# A nanobody against a bacterial muconolactone isomerase domain

The surface covered by this nanobody was built from helices, loops and a little strand of a bacterial muconolactone isomerase domain-containing protein.

Target sequence: MIFLVVSSPALHRPSEVIEQRKKFWPWAQKQKDSGLAKEFYARTGRGGVGIFDVDSNETLHRLLNEWSEIMPATFEIFPLLDTAQITAFLGSND

Starting nanobody: DVQLQESGGGLVQAGGSLRLSCAASGSTSNIYERGWWRQAPGKEREFVARINKGGSTYLADSVKGRFTISIDSAENTLALQMNRLKPEDTAVYYCFATKYREYWGQGTQVTVSS

Predicted complex (target, then binder):
Amino acid sequence: MIFLVVSSPALHRPSEVIEQRKKFWPWAQKQKDSGLAKEFYARTGRGGVGIFDVDSNETLHRLLNEWSEIMPATFEIFPLLDTAQITAFLGSND
Amino acid sequence: DVQLQESGGGLVQAGGSLRLSCAASGSTSNIYERGWWRQAPGKEREFVARINKGGSTYLADSVKGRFTISIDSAENTLALQMNRLKPEDTAVYYCFATKYREYWGQGTQVTVSS
């Protein structure tokens, strides 16, 4: 299951959370290495974006809690289909 | 509150097989994922395999087709079957389990000689 996750971190001056911001990227790479995530981006201004590929809501919940332990945030979560999935859906006929 | 103990490591010739085991004890309910990472001398830890609560598996490209991950829920034991071993598979293998945090075993040495 693929999810787009958009993070909005708690309001802090960017300089006040530099060490937390540095800790995020090794954590993000670990999730890419294990196949739990496809990509991460920093949002222009502040925040982050992750494309996750997980098999359960519980796994995503754990990952977003881990993310928030590094950098407290709220998340917007959008379930996605890849091109193959949407193409298969559109190709089905009764 | 989860304790993990690896076993089954050792020395094996290239092309051989090993089966690693990881016994879990303590508060083992609600473990969402289990798996293996490995670390060769002078390298960072490398992902090997994971299995989720529903039985779905994910393996690193470097081990696909050679390694199989499984769990015996009755014995609360994770297994890694390693076939067609290569010298590049030489590492300390660490078992992990996740709830709201990650728990790690102490590691077991696997050495593959040519």

Residues are numbered sequentially along each chain, not by an antibody scheme. One part of the target site ran from helical K30, K32, D33 and S34 into a loop at G35 and L36. Another ran from strand residue D53 through loop residues D55 and S56 to helical E58, T59, R62 and E66. M1 lay in a strand.

Nothing was assayed, and all structures and effects on binding are model predictions. Each mutant carried one change to the nanobody and was compared with the parent sequence, meaning the best design up to that point.

## The CDR1 and CDR2 loops

By the model's reckoning, the Y58A mutant was a weaker binder than the parent sequence. Neither could be placed reliably on the target, so no particular contact explained the loss. The change removed an aromatic ring from CDR2, and with it perhaps a broad surface for packing.

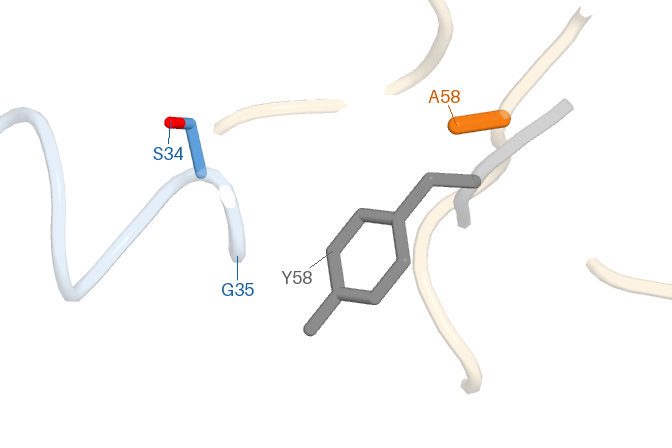
Y58A beside target S34 and G35, with the old side chain in gray, the new one in orange and target residues in blue. These views use one predicted model apiece and draw its polar contacts as dashes; the text goes by what most predictions agree on, which may be fewer bonds.

Introducing S56A, also in CDR2, was predicted to leave binding intact, and the parent sequence was kept. The binding geometry remained uncertain, but the result suggested that the serine hydroxyl contributed little.

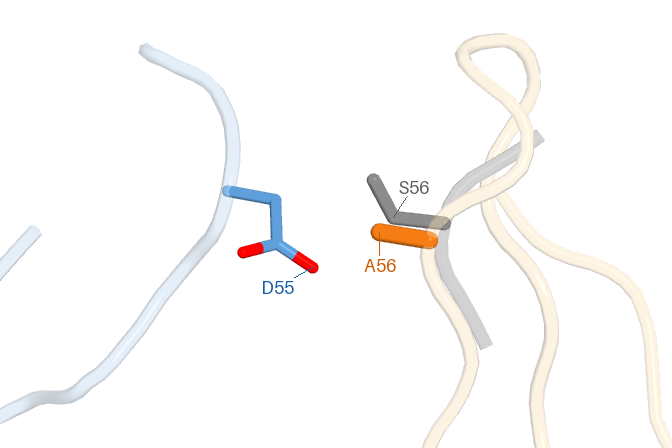
S56A beside target D55.

When the CDR1 mutant Y32F was compared with the parent sequence, its predicted binding was judged worse. Again there was no dependable model of the complex. Phenylalanine is tyrosine without the hydroxyl, so a polar group may have been useful here.

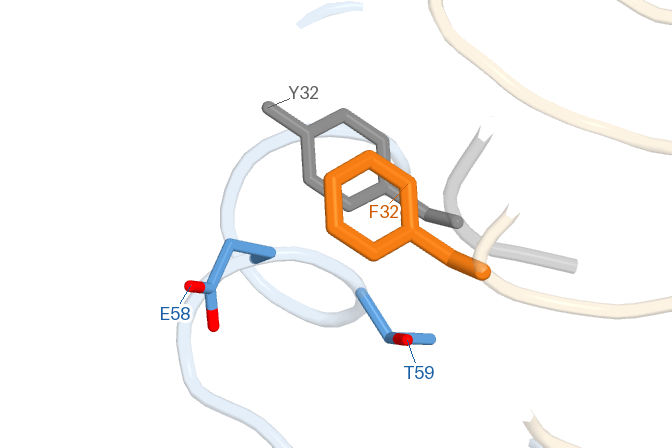
Y32F with target E58 and T59.

The S56R mutant was predicted to bind more avidly than the parent sequence, and it became the new parent. The nanobody now took up a well-defined position, in which R56 formed a salt bridge with target D55. A long, positively charged side chain suits this acidic stretch and offers a pairing that neither serine nor alanine could make.

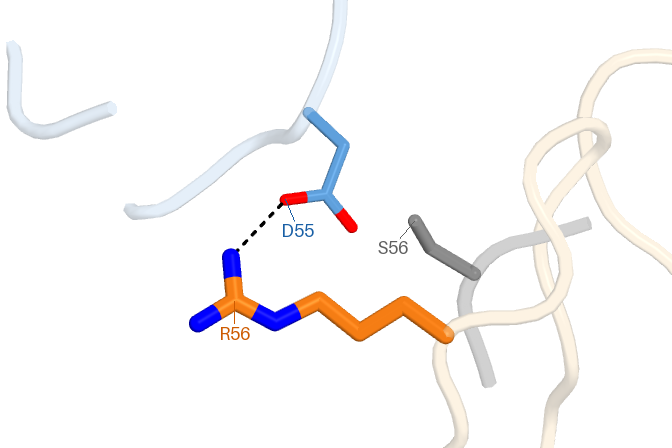
S56R beside target D55.

The Y32N change made no appreciable difference to computed complex formation and was not adopted. Y32 had rested against target E58, whereas the shorter asparagine only grazed E58 and T59. Elsewhere, nanobody R56 gained packing against target D55. The ring therefore seemed dispensable. Together with Y32F, this hinted that polarity mattered more beside the glutamate, although the two changes were made in different parents.

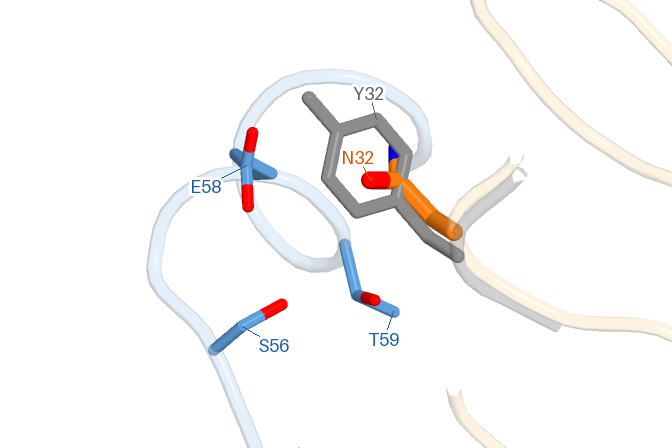
Y32N with target S56, E58 and T59.

## The base of CDR3

The F96W mutant was predicted to associate with the target far more readily than the parent sequence, and the change was carried forward. Neither ring made lasting contact with the target, so the contacts did not explain the gain. The larger indole may have supported the nanobody's own loops, but that is conjecture.

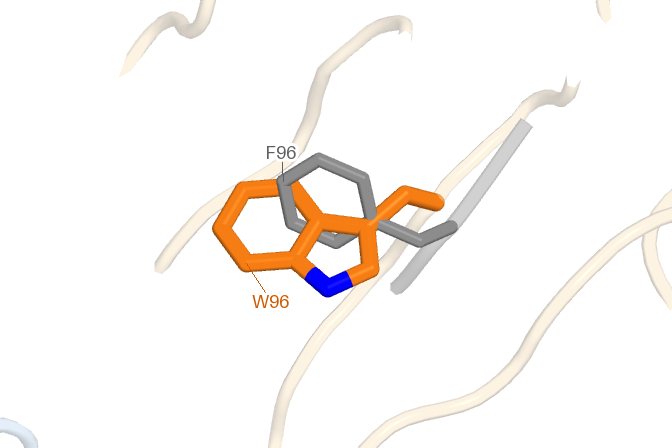
F96W, with no target residue close enough to be drawn.

## Beside target D55

By the model's reckoning, the N52S mutant was a stronger binder, and the parent sequence became S56R+F96W+N52S. At this CDR2 position, asparagine and serine both packed against target D55 and formed a hydrogen bond to it. With the contacts unchanged in kind, one possible explanation was that a smaller side chain fitted more comfortably against the aspartate.

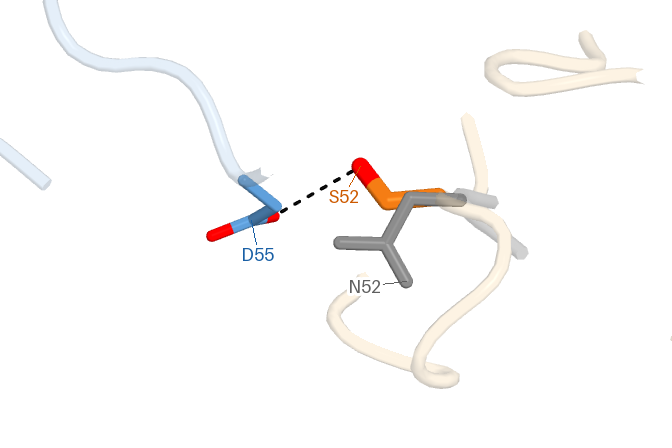
N52S beside target D55.

## CDR3 and the helix bearing R62

Introducing K99S was expected to leave binding much as it was, so lysine stayed. Both side chains only brushed target R62. Removing a positive charge near an arginine might seem helpful, but position 99 was apparently too peripheral for its charge or length to matter.

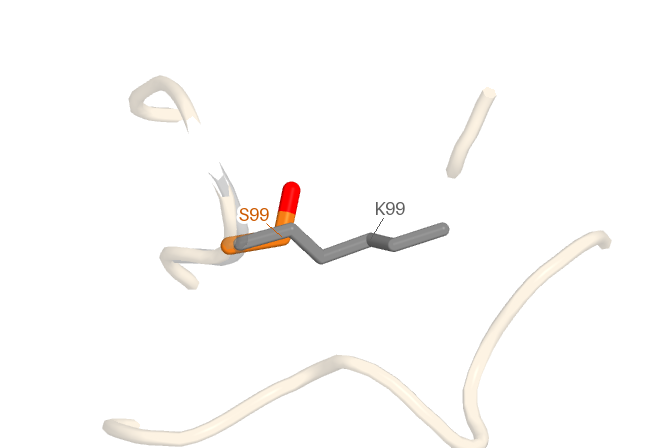
K99S, with no target residue near enough to appear.

Set against the parent sequence, the T98G mutant was judged equivalent in predicted binding and was not retained. T98 had packed against target R62, which glycine scarcely reached, while nanobody E33 gained a hydrogen bond to target T59. Either the threonine's packing was worth little or the new bond made up for it.

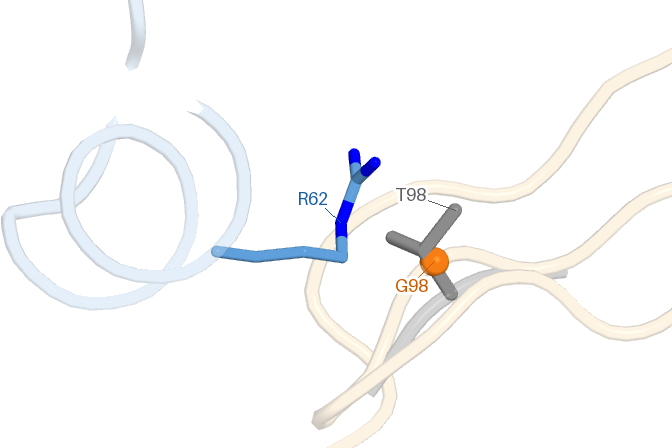
T98G beside target R62.

## Around target S34, G35 and L36

The R50T mutant was predicted to bind far less avidly than the parent sequence. R50, in CDR2, had formed hydrogen bonds to the backbone of target S34 and G35 and had packed against S34 and L36. With threonine, the complex could no longer be modelled reliably. Backbone carbonyls at the end of a helix are good partners for a guanidinium group, and threonine probably lacked the reach to replace it.

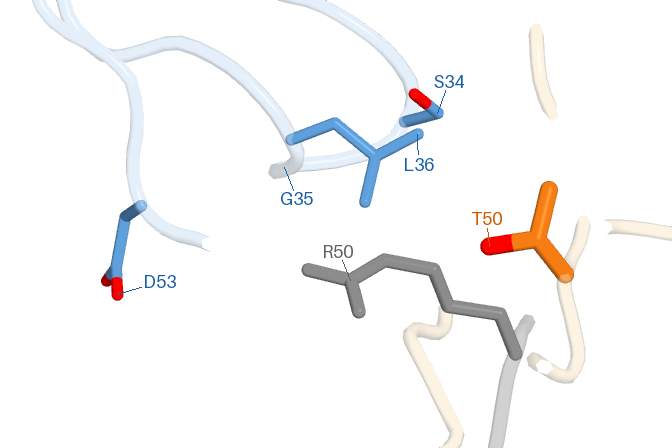
R50T with target S34, G35, L36 and D53.

The R50N change brought a large loss in computed complex formation. Asparagine kept a hydrogen bond to the backbone of target S34 but lost the bond to G35 and the packing on S34 and L36. Nanobody R56 gained packing and a backbone hydrogen bond at target D53, evidently not enough to compensate. Both replacements suggested that polarity alone was insufficient, and R50 was kept.

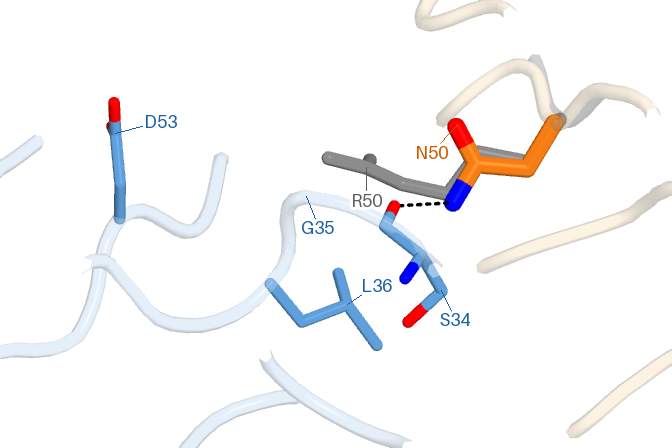
R50N with target S34, G35, L36 and D53.

The CDR1 mutant E33W was predicted to associate far less readily than the parent sequence. E33 had packed against target L36, and with tryptophan the nanobody had no well-defined position. A hydrophobic ring might seem a natural partner for leucine, but the indole may have been too bulky, or the carboxylate may have been needed.

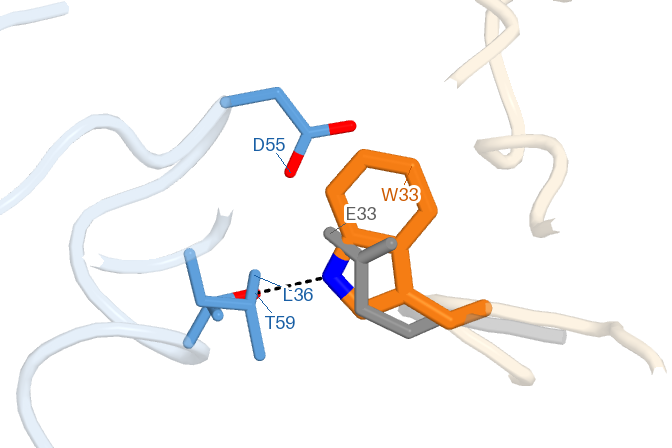
E33W with target L36, D55 and T59.

By the model's reckoning, the E33R mutant was a far weaker binder than the parent sequence. In place of the packing on target L36, there was again no trustworthy complex to inspect, despite the acidic target residues available to an arginine. Both replacements enlarged the side chain and removed its negative charge, so size and charge could not be separated as causes. E33 was kept.

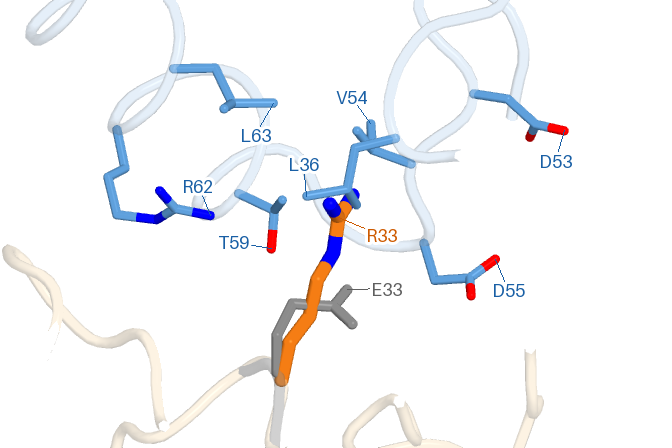
E33R, laid onto the parent's pose, with target L36, D53, D55, T59 and R62 among the surrounding residues.

## The aspartates D53 and D55

Introducing R56K was predicted to leave binding intact, and arginine remained in the parent sequence. By this stage R56 formed salt bridges with both target D53 and D55 and packed against D55. Lysine kept the bridge and packing at D55 but lost D53. A positive charge reaching D55 thus appeared to be what counted.

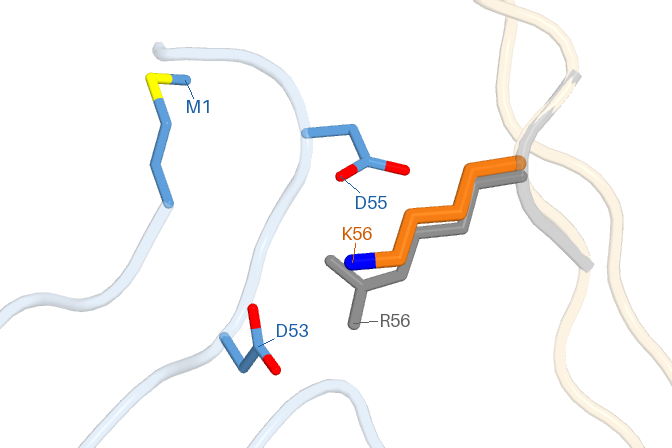
R56K with target M1, D53 and D55.

## The helix from T59 to E66

When the T98Y mutant was weighed against the parent sequence, its predicted binding was judged far worse. Threonine had packed only on target R62, whereas tyrosine lay against T59, R62, L63 and E66 and formed a hydrogen bond to E66. More contact did not mean a better design. Since glycine was tolerated, the ring may have crowded the helix or strained CDR3. T98 stayed.

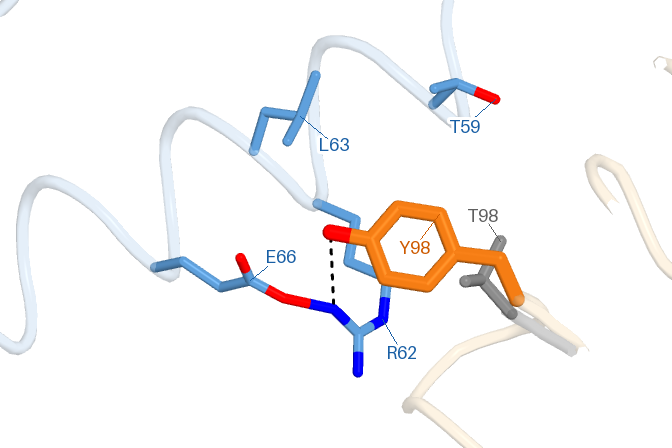
T98Y with target T59, R62, L63 and E66.

## CDR2 at D55 and CDR3 at R62

The S52A mutant was expected to bind about as well as the parent sequence, which kept its serine. Alanine still packed against target D55 but could not form the hydrogen bond. That bond therefore seemed expendable, supporting the inference that serine had improved on asparagine by being smaller.

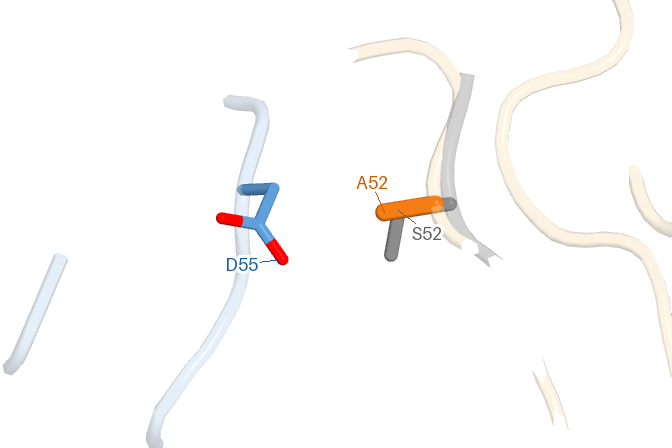
S52A beside target D55.

The R101M change had no appreciable consequence for computed complex formation and was not adopted. Arginine and methionine alike made only glancing contact with target R62. As at position 99, removing a positive charge from the edge of CDR3 appeared to matter little.

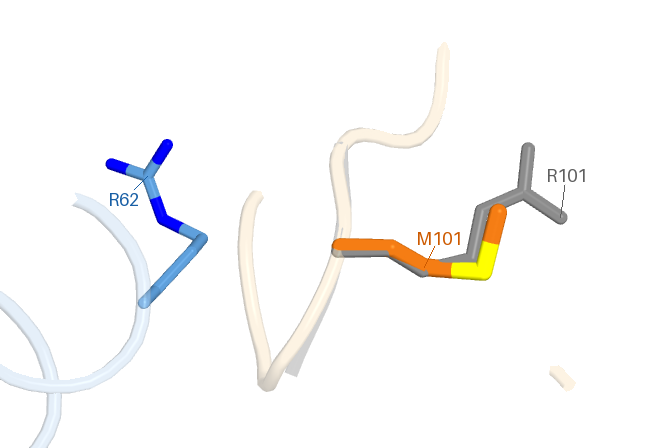
R101M beside target R62.

## The assembled interface

The best design was N52S+S56R+F96W. It was predicted to bind far better than the starting nanobody, and its interface was modelled with confidence.

Final nanobody: DVQLQESGGGLVQAGGSLRLSCAASGSTSNIYERGWWRQAPGKEREFVARISKGGRTYLADSVKGRFTISIDSAENTLALQMNRLKPEDTAVYYCWATKYREYWGQGTQVTVSS

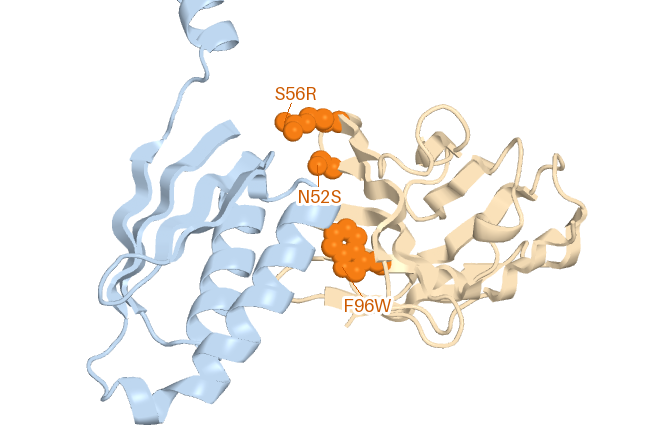
The whole final complex, with the target in pale blue, the nanobody in pale orange and the side chains changed by N52S+S56R+F96W as orange spheres.

Some contacts were never varied. Framework W37 packed against target K30, and F47 against target D33 and S34. In CDR3, E102 formed a salt bridge with target K30 but also lay near the like charge of target E66.

The predictions favored an interface carried largely by CDR2. They called for arginine at nanobody position 50 to engage the target's S34–L36 turn, arginine or lysine at 56 to pair with target D55, and a small residue, serine or alanine, at 52 beside the same aspartate. They also favored keeping Y58, which packed on target S34 and G35 in the final model, and E33 against target L36. Tryptophan was strongly preferred to phenylalanine at 96 despite making no steady contact, while 99 and 101 tolerated the neutral residues tried.

The changes the predictions disfavored were shortening R50, putting a bulky or positive residue at 33, placing a large ring at 98 against the target helix, stripping the ring from Y58, and replacing Y32 with nonpolar phenylalanine.